A nanobody against acyl carrier protein

Let's begin on the surface that the nanobody covers. It is a patch of short helices and connecting loops on acyl carrier protein, rich in aspartate and glutamate, with arginine, serine and several leucine and aromatic side chains set among them. All the structures and binding effects we will discuss are computed; none is measured in a laboratory.

Here is the target: MNHEDARKAAQAAIRQVAPEVEPEDLEGSARLRQDLELDSLDFLRLVETIARSTGVEIPERDYPAVATVRGLITYLADHG

And here is the starting nanobody: QVQLVESGGGMVQPGGSLRLSCAASGFTLSSYSMHWVRRAPGKGPEWVSTISRRRGSTYYADSVKGRFTISRDNAKNTLYLQMNSLKPEDTALYYCAKEGDNEYFSGFEDLYWGQGTQVTVSS

In silico complex, binder last:
């Protein structure tokens, strides 16, 4: 998918899992664990949400590539 | 240095109650998301409940919602799981787990685990 669609999908999925995250907190450099304070359960739910909404599956071996908002957006753009 | 010691397990009849405790040392419990994970006989690990560092939000597996309550006592650095209306399918080894510090997520490998406490629900 194009980058704009990937950004929208990633941001929607993050906010579904963590509704308290504000749009201004979703800068590309934001780290999912450290800055957005997602825990391991939140992340698994995030991956599930993305698979359901976009059809893009993120295998465990690719988790290092999706540690930040930008990493997640790039991954979806490349694989969606 | 991180230590998690579970207690409070035991044998109980269906419909009974138990309260599990997890004494934490080597870290401040309120600074991390904390989890209860269980492993039933012949099954892999299952997330039971999480208390998030984010304002203390709580999550429960559908199979335990309304019956189990996660809580913590920050002064005692202790995590609890109150289990009511227990069923035979709740029989499992219950683990307390601390959220990890890694830069990226890796599932159960991110977590620091206790030794577990056995819960057996049987007539």
């Amino acid at each position: 998918m194009n980058h704009e669609d990937a950004r929208k999908a990633a941001q929607a999925a993050i906010r579904q899992v963590a509704p308290e995250v504000e749009p201004e907190d979703l800068e590309g450099s934001a780290r999912l664990r450290q800055d957005l304070e997602l825990d391991s359960l939140d992340f698994l739910r995030l991956v599930e949400t993305i698979a359901r909404s976009t059809g893009v599956e993120i295998p465990e071996r690719d988790y290092p590539a999706v540690a930040t908002v930008r990493g997640l957006i790039t991954y979806l753009a490349d694989h969606g | 240095q991180v230590q998690l010691v579970e207690s409070g397990g035991g044998m109980v009849q269906p419909g009974g109650s138990l309260r599990l405790s997890c004494a934490a040392s080597g870290f401040t419990l309120s600074s991390y998301s904390m989890h209860w994970v269980r492993r039933a006989p012949g099954k892999g690990p299952e997330w039971v409940s999480t208390i998030s560092r984010r304002r203390g939000s709580t999550y429960y597996a559908d199979s335990v919602k309304g019956r189990f309550t996660i809580s913590r006592d920050n002064a005692k650095n202790t995590l609890y799981l109150q289990m009511n209306s227990l069923k035979p399918e709740d029989t499992a080894l219950y683990y307390c787990a601390k959220e990890g510090d890694n830069e990226y997520f890796s599932g159960f490998e991110d977590l620091y685990w206790g030794q577990g406490t056995q819960v057996t629900v049987s007539s």

Numbering runs sequentially along each chain, without an antibody scheme. In the starting model, the binder's CDR1 meets target D39, CDR2 reaches target E20, E37, L41 and D42, and CDR3 lies across target R33, S40, F43 and Y63. A script chooses the mutations and makes each on the best design so far, which we will call the reference.

1. We start with S33->R in CDR1, where the binder's serine rests against target D39 and hydrogen-bonds to it. Predicted binding is far down against the reference. The model no longer settles on a trustworthy complex, so we have no new contacts to read. Arginine beside an aspartate sounds attractive, but the serine is already within hydrogen-bonding distance, and a much longer side chain probably lacks room. We keep the serine.

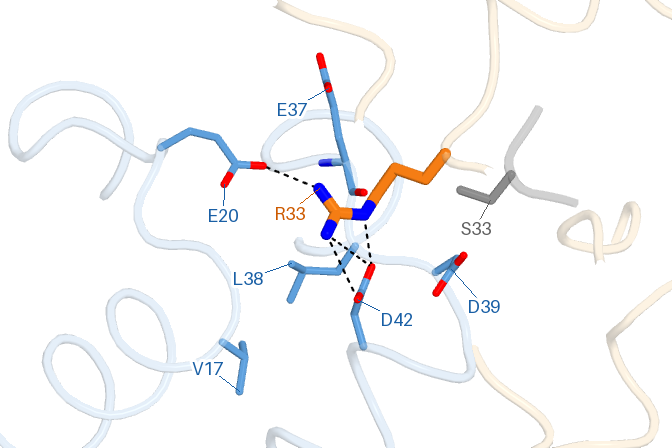
Binder mutation S33->R, with the old side chain in gray, the new one in orange, and target residues including E37, D39 and D42 in blue. Throughout, dashed lines are the polar contacts of just the one model drawn; the text follows the consensus of the predictions, so the two can differ.

2. Next is E109->G in CDR3, at a binder glutamate that has no lasting contact with the target. With glycine in place, the binder is predicted to roughly match the reference. The glycine makes no lasting contact either, which suggests that this side chain contributes little to the interface. The reference stays as it is.

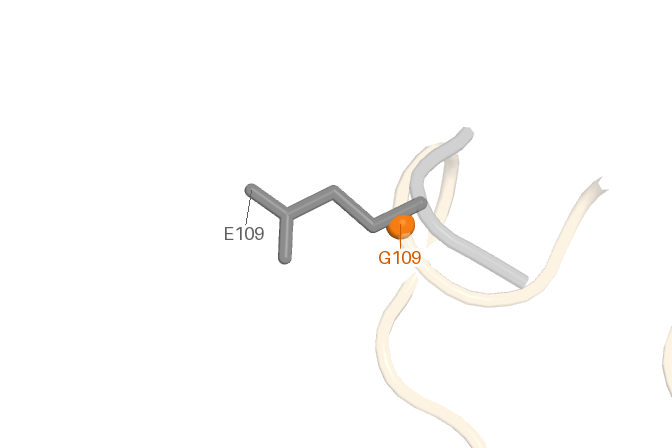
Binder mutation E109->G, with no target residue near enough to be drawn.

3. Now take G100->P in CDR3, where the binder's glycine uses its backbone to hydrogen-bond to target R33. Computed affinity stands about level with that of the reference. The proline lies against target R33 in place of that bond, the backbones of binder D101 and N102 gain hydrogen bonds to target Q34, and binder E103 meets target R31. Meanwhile binder D110 loses its salt bridge to target R33, and binder W47 leaves target S40. The gains and losses plausibly cancel, and the mutation is not carried forward.

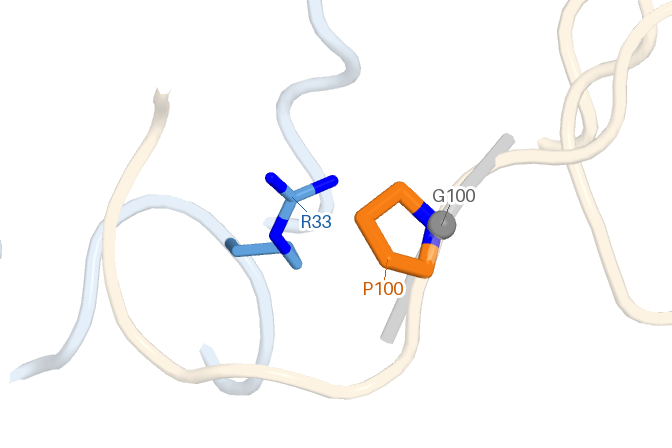
Binder mutation G100->P beside target R33.

4. This design makes F105->N. The binder's phenylalanine, in CDR3, nestles among target L32, R33, L38, D39, S40 and F43. The variant's predicted affinity comes out far behind that of the reference. No reliable bound arrangement emerges. Asparagine is small and polar, and it presumably cannot replace a broad ring against the target's leucines and phenylalanine. F105 stays.

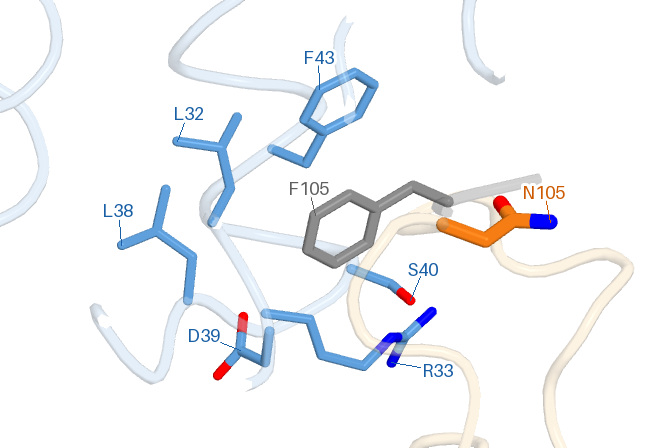
Binder mutation F105->N, laid onto the reference pose among target L32, R33, L38, D39, S40 and F43.

5. At the same binder position, F105->Y adds a hydroxyl to the ring that sits against target L32, L38, F43 and their neighbours. Modelled binding is essentially flat against the reference. Tyrosine keeps most of the packing and hydrogen-bonds to the backbone of target R33 and L38. Nearby, binder N102, Y104 and F108 gain contacts, while binder D110 loses its salt bridge to target R33 and binder W47 parts from target S40. The ring seems to be what counts, and the new bonds may only repay the cost of taking a hydroxyl out of water. We continue with phenylalanine.

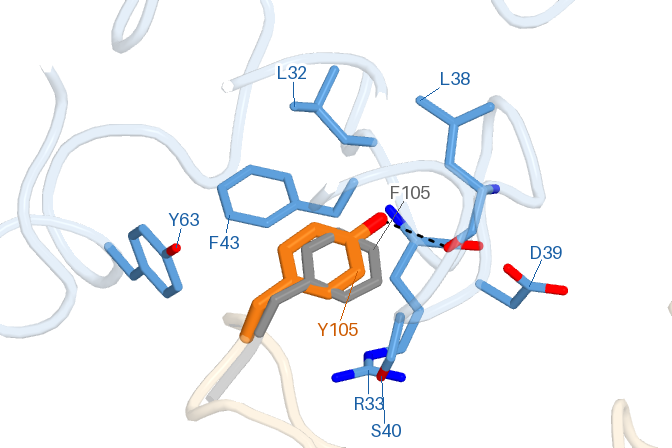
Binder mutation F105->Y among target residues including L32, R33, L38, F43 and Y63.

6. We turn to E99->L in CDR3. The binder's glutamate forms a salt bridge with target R33, hydrogen-bonds to both the side chain and backbone of target S40, and lies against target D39, which shares its negative charge. With leucine in place, the binder is expected to underperform the reference by a wide margin. Its placement on the target becomes uncertain. Leucine removes the charge repulsion, but its side chain can make none of those polar bonds, and they appear to be worth much more. E99 stays.

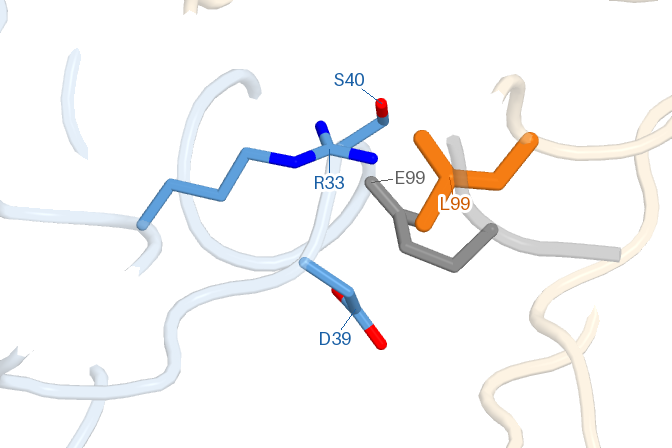
Binder mutation E99->L with target R33, D39 and S40.

7. Now consider F105->L, again replacing the binder ring that lies among target L32, L38 and F43. Predicted affinity stands far below that of the reference, and the model offers no dependable complex. Put this beside the asparagine and the tyrosine, and hydrophobic character alone looks insufficient. The site probably needs the size and flat face of an aromatic ring. Our reference is still the starting nanobody.

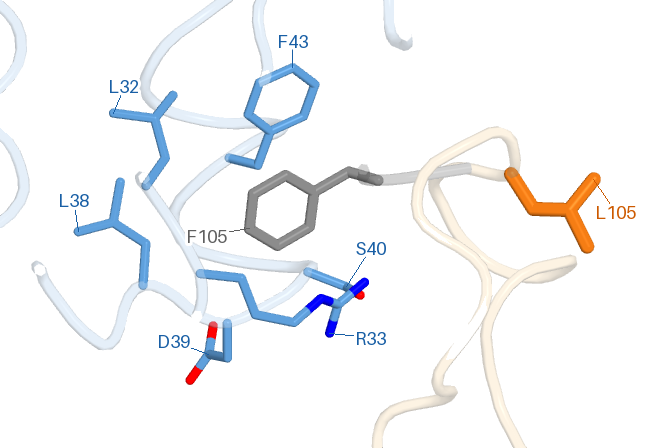
Binder mutation F105->L, laid onto the reference pose among target L32, R33, L38, D39, S40 and F43.

8. Further along CDR3 comes G107->P, at a binder glycine that only grazes target S40 and E60. Set against the reference, this variant's computed affinity comes out ahead. The proline ring rests against target L44 and Y63, and the backbone of binder N102 gains a hydrogen bond to target Q34. Proline likely helps by offering a nonpolar surface where glycine has no side chain, and it may also steady the loop. This design becomes the reference.

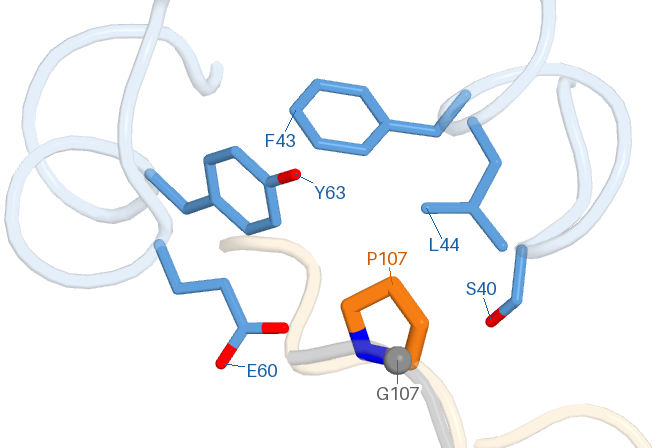
Binder mutation G107->P with target S40, F43, L44, E60 and Y63.

9. On this new background we try S33->R, replacing the CDR1 serine that hydrogen-bonds to target D39. Predicted binding falls far below the reference. As before, the binder cannot be placed with any certainty. The proline in CDR3 apparently does nothing to make room for arginine here, so the serine remains.

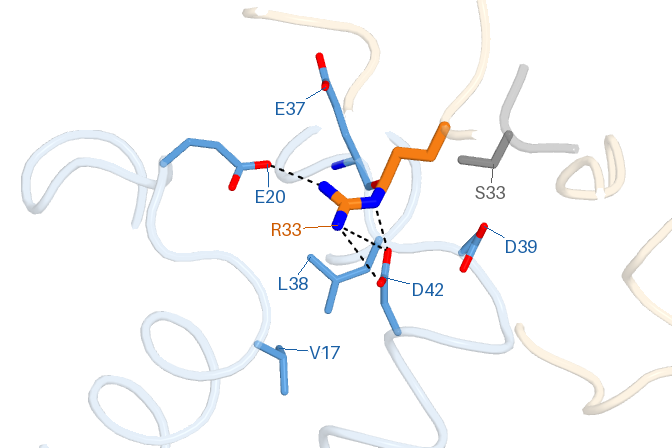
Binder mutation S33->R with target V17, E20, E37, L38, D39 and D42.

10. The next design, E99->G, removes the binder side chain that bonds to target R33 and S40 and sits close to target D39. With glycine in place, the binder greatly underperforms the reference in the prediction, and no convincing complex forms. Leucine could have been a problem of shape, but glycine has no side chain to get in the way. The simplest reading of both is that the glutamate's polar bonds are needed, and we keep it.

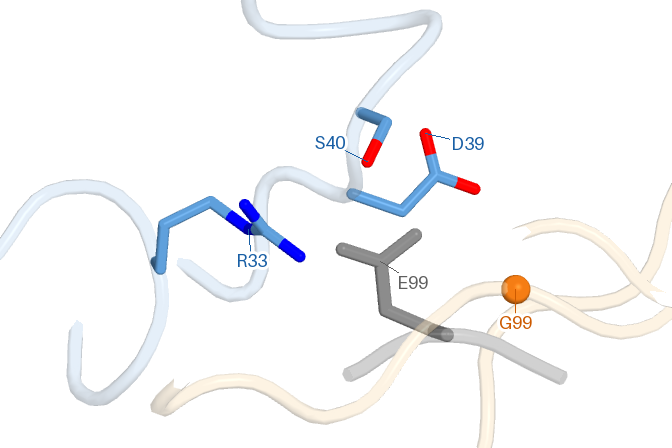
Binder mutation E99->G with target R33, D39 and S40.

11. Over in CDR2 we have T50->Y, where the binder's threonine just brushes target D39 and L41. Modelled affinity stands far below that of the reference. The bound geometry is too uncertain to give us contacts. A light touch need not mean spare room, and a tyrosine ring may well crowd this part of the interface. The threonine stays.

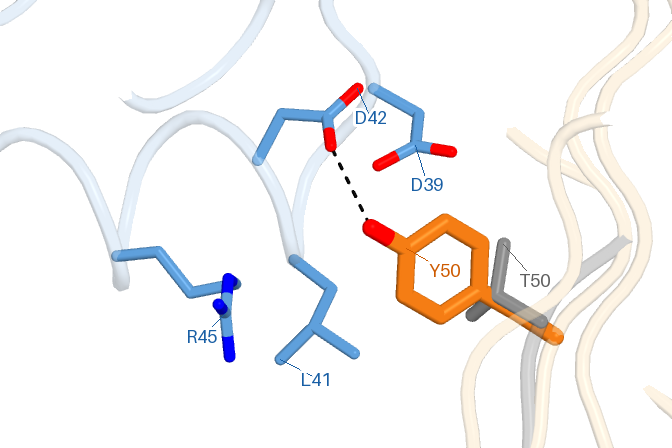
Binder mutation T50->Y with target D39, L41, D42 and R45.

12. Back in CDR3, D101->P replaces a binder aspartate in only glancing contact with target R33 and Q34. The variant's expected affinity comes out far behind the reference, with no well-defined complex. Such faint contacts do not explain so large a loss. One possibility is that proline distorts the backbone between binder G100 and N102, both of which hydrogen-bond to target R33. We keep the aspartate.

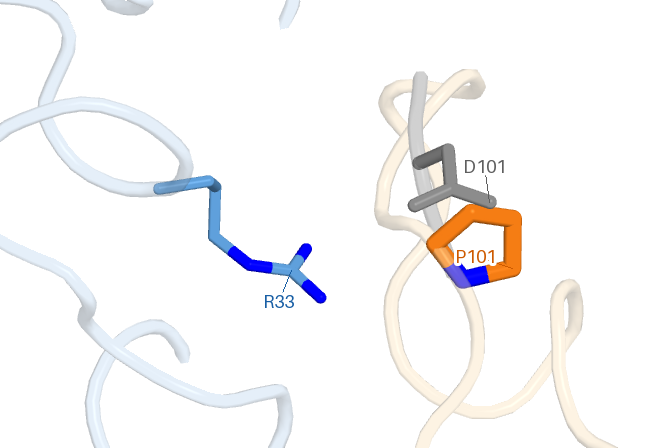
Binder mutation D101->P beside target R33.

13. Now T50->W puts tryptophan at the binder's CDR2 threonine, which lightly touches target D39 and L41. Computed binding is sharply down against the reference. Here we do have a complex to inspect. The tryptophan presses against target L41, but binder Y59 loses its contacts with target L41 and R45, and binder H35 loses target D39. The large ring seems to gain its contact at its neighbours' expense, which would fit the tyrosine result too. T50 remains.

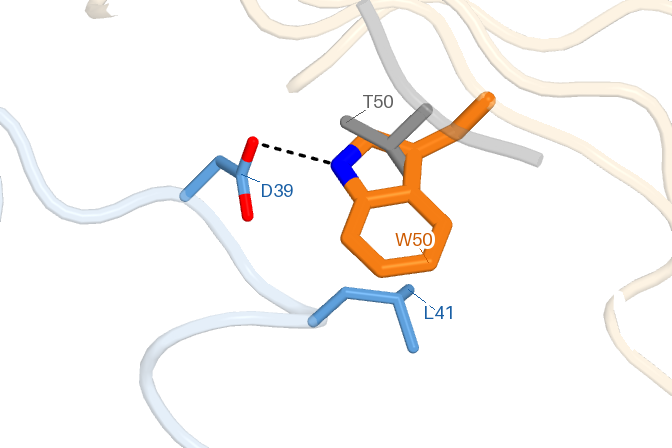
Binder mutation T50->W with target D39 and L41.

14. Also in CDR2 is R54->G. The binder's arginine forms salt bridges with target E20 and D42, and lies along target E37, hydrogen-bonding to its backbone. With glycine in place, the binder is predicted to fall far short of the reference. The model finds no secure way to seat it. We have probably removed a positive anchor from a strongly acidic patch, and binder R53 and R55 do not appear to compensate. The arginine stays.

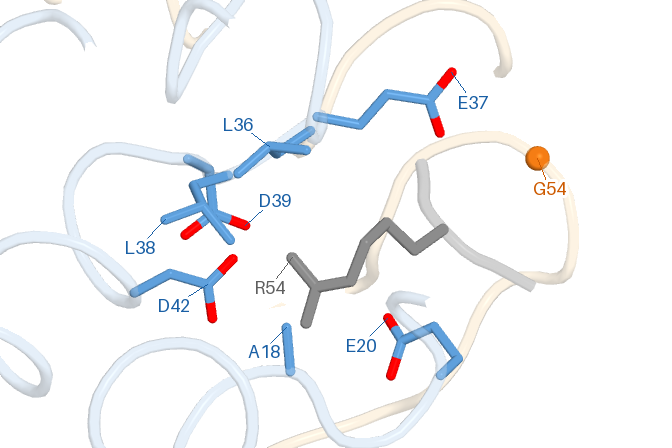
Binder mutation R54->G, laid onto the reference pose with target residues including E20, E37, D39 and D42.

15. Near the end of CDR3, L111->F replaces a binder leucine that scarcely reaches target S40. Predicted affinity stands above that of the reference. The phenylalanine now sits against target S40, as does binder P107, and binder T50 settles against target L41. In exchange, binder H35 loses target D39, and binder W47 loses target S40 and L44. The larger ring may fill space around the target serine and seat the binder a little differently. This design, carrying both P107 and F111, becomes the reference.

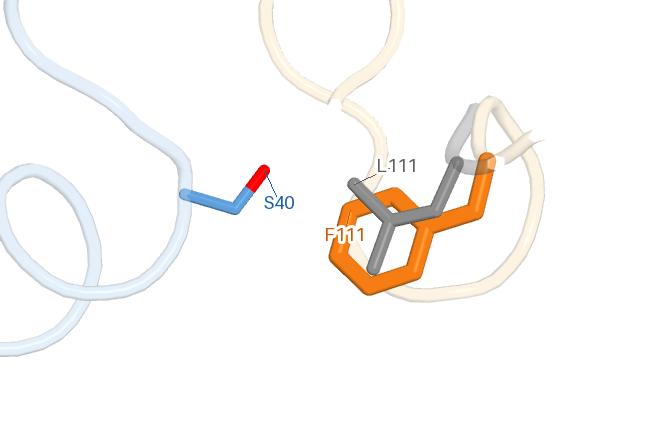
Binder mutation L111->F beside target S40.

16. With P107->G, we restore glycine where the binder's proline touches target S40, L44 and Y63. Set against the reference, the variant's modelled affinity comes out far behind. The glycine holds no steady contact with the target. So the proline still matters with F111 present, presumably through its packing and its restraint on the loop, and we keep it.

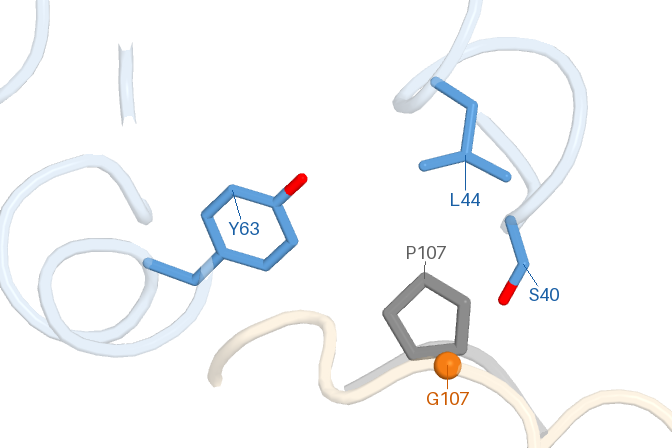
Binder mutation P107->G with target S40, L44 and Y63.

The best design overall is therefore design 15, which carries G107->P and L111->F. It is predicted to bind far better than the starting nanobody, and its interface is modelled with confidence.

Here is its sequence: QVQLVESGGGMVQPGGSLRLSCAASGFTLSSYSMHWVRRAPGKGPEWVSTISRRRGSTYYADSVKGRFTISRDNAKNTLYLQMNSLKPEDTALYYCAKEGDNEYFSPFEDFYWGQGTQVTVSS

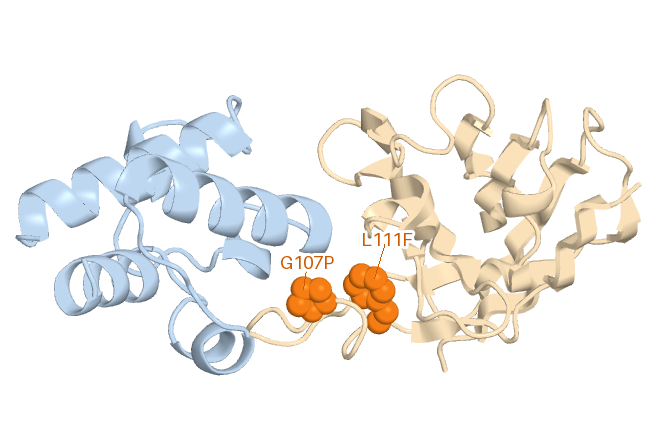
The whole final complex, with the target in pale blue, the binder in pale orange, and the side chains that differ from the start as orange spheres.

So what does this target want from a binder? On the polar side, the predictions favor arginine at binder position 54, facing target E20 and D42, and glutamate at 99, bonding to target R33 and S40 despite the acid next door. They favor a small hydrogen-bonding residue, serine, at binder position 33 against target D39. For packing, they favor an aromatic ring at 105, either phenylalanine or tyrosine, among target L32, L38 and F43, together with proline at 107 against target L44 and Y63, and phenylalanine at 111 against target S40.

The predictions tolerate proline at binder position 100 and glycine at 109, with no clear gain. They argue against arginine at 33, large aromatic rings at 50 and proline at 101, and against giving up the charges at 54 and 99 or the rings at 105 and 107. What they favor overall is to keep the charged anchors and the aromatic core, and to add close nonpolar packing from CDR3 around target S40, L44 and Y63.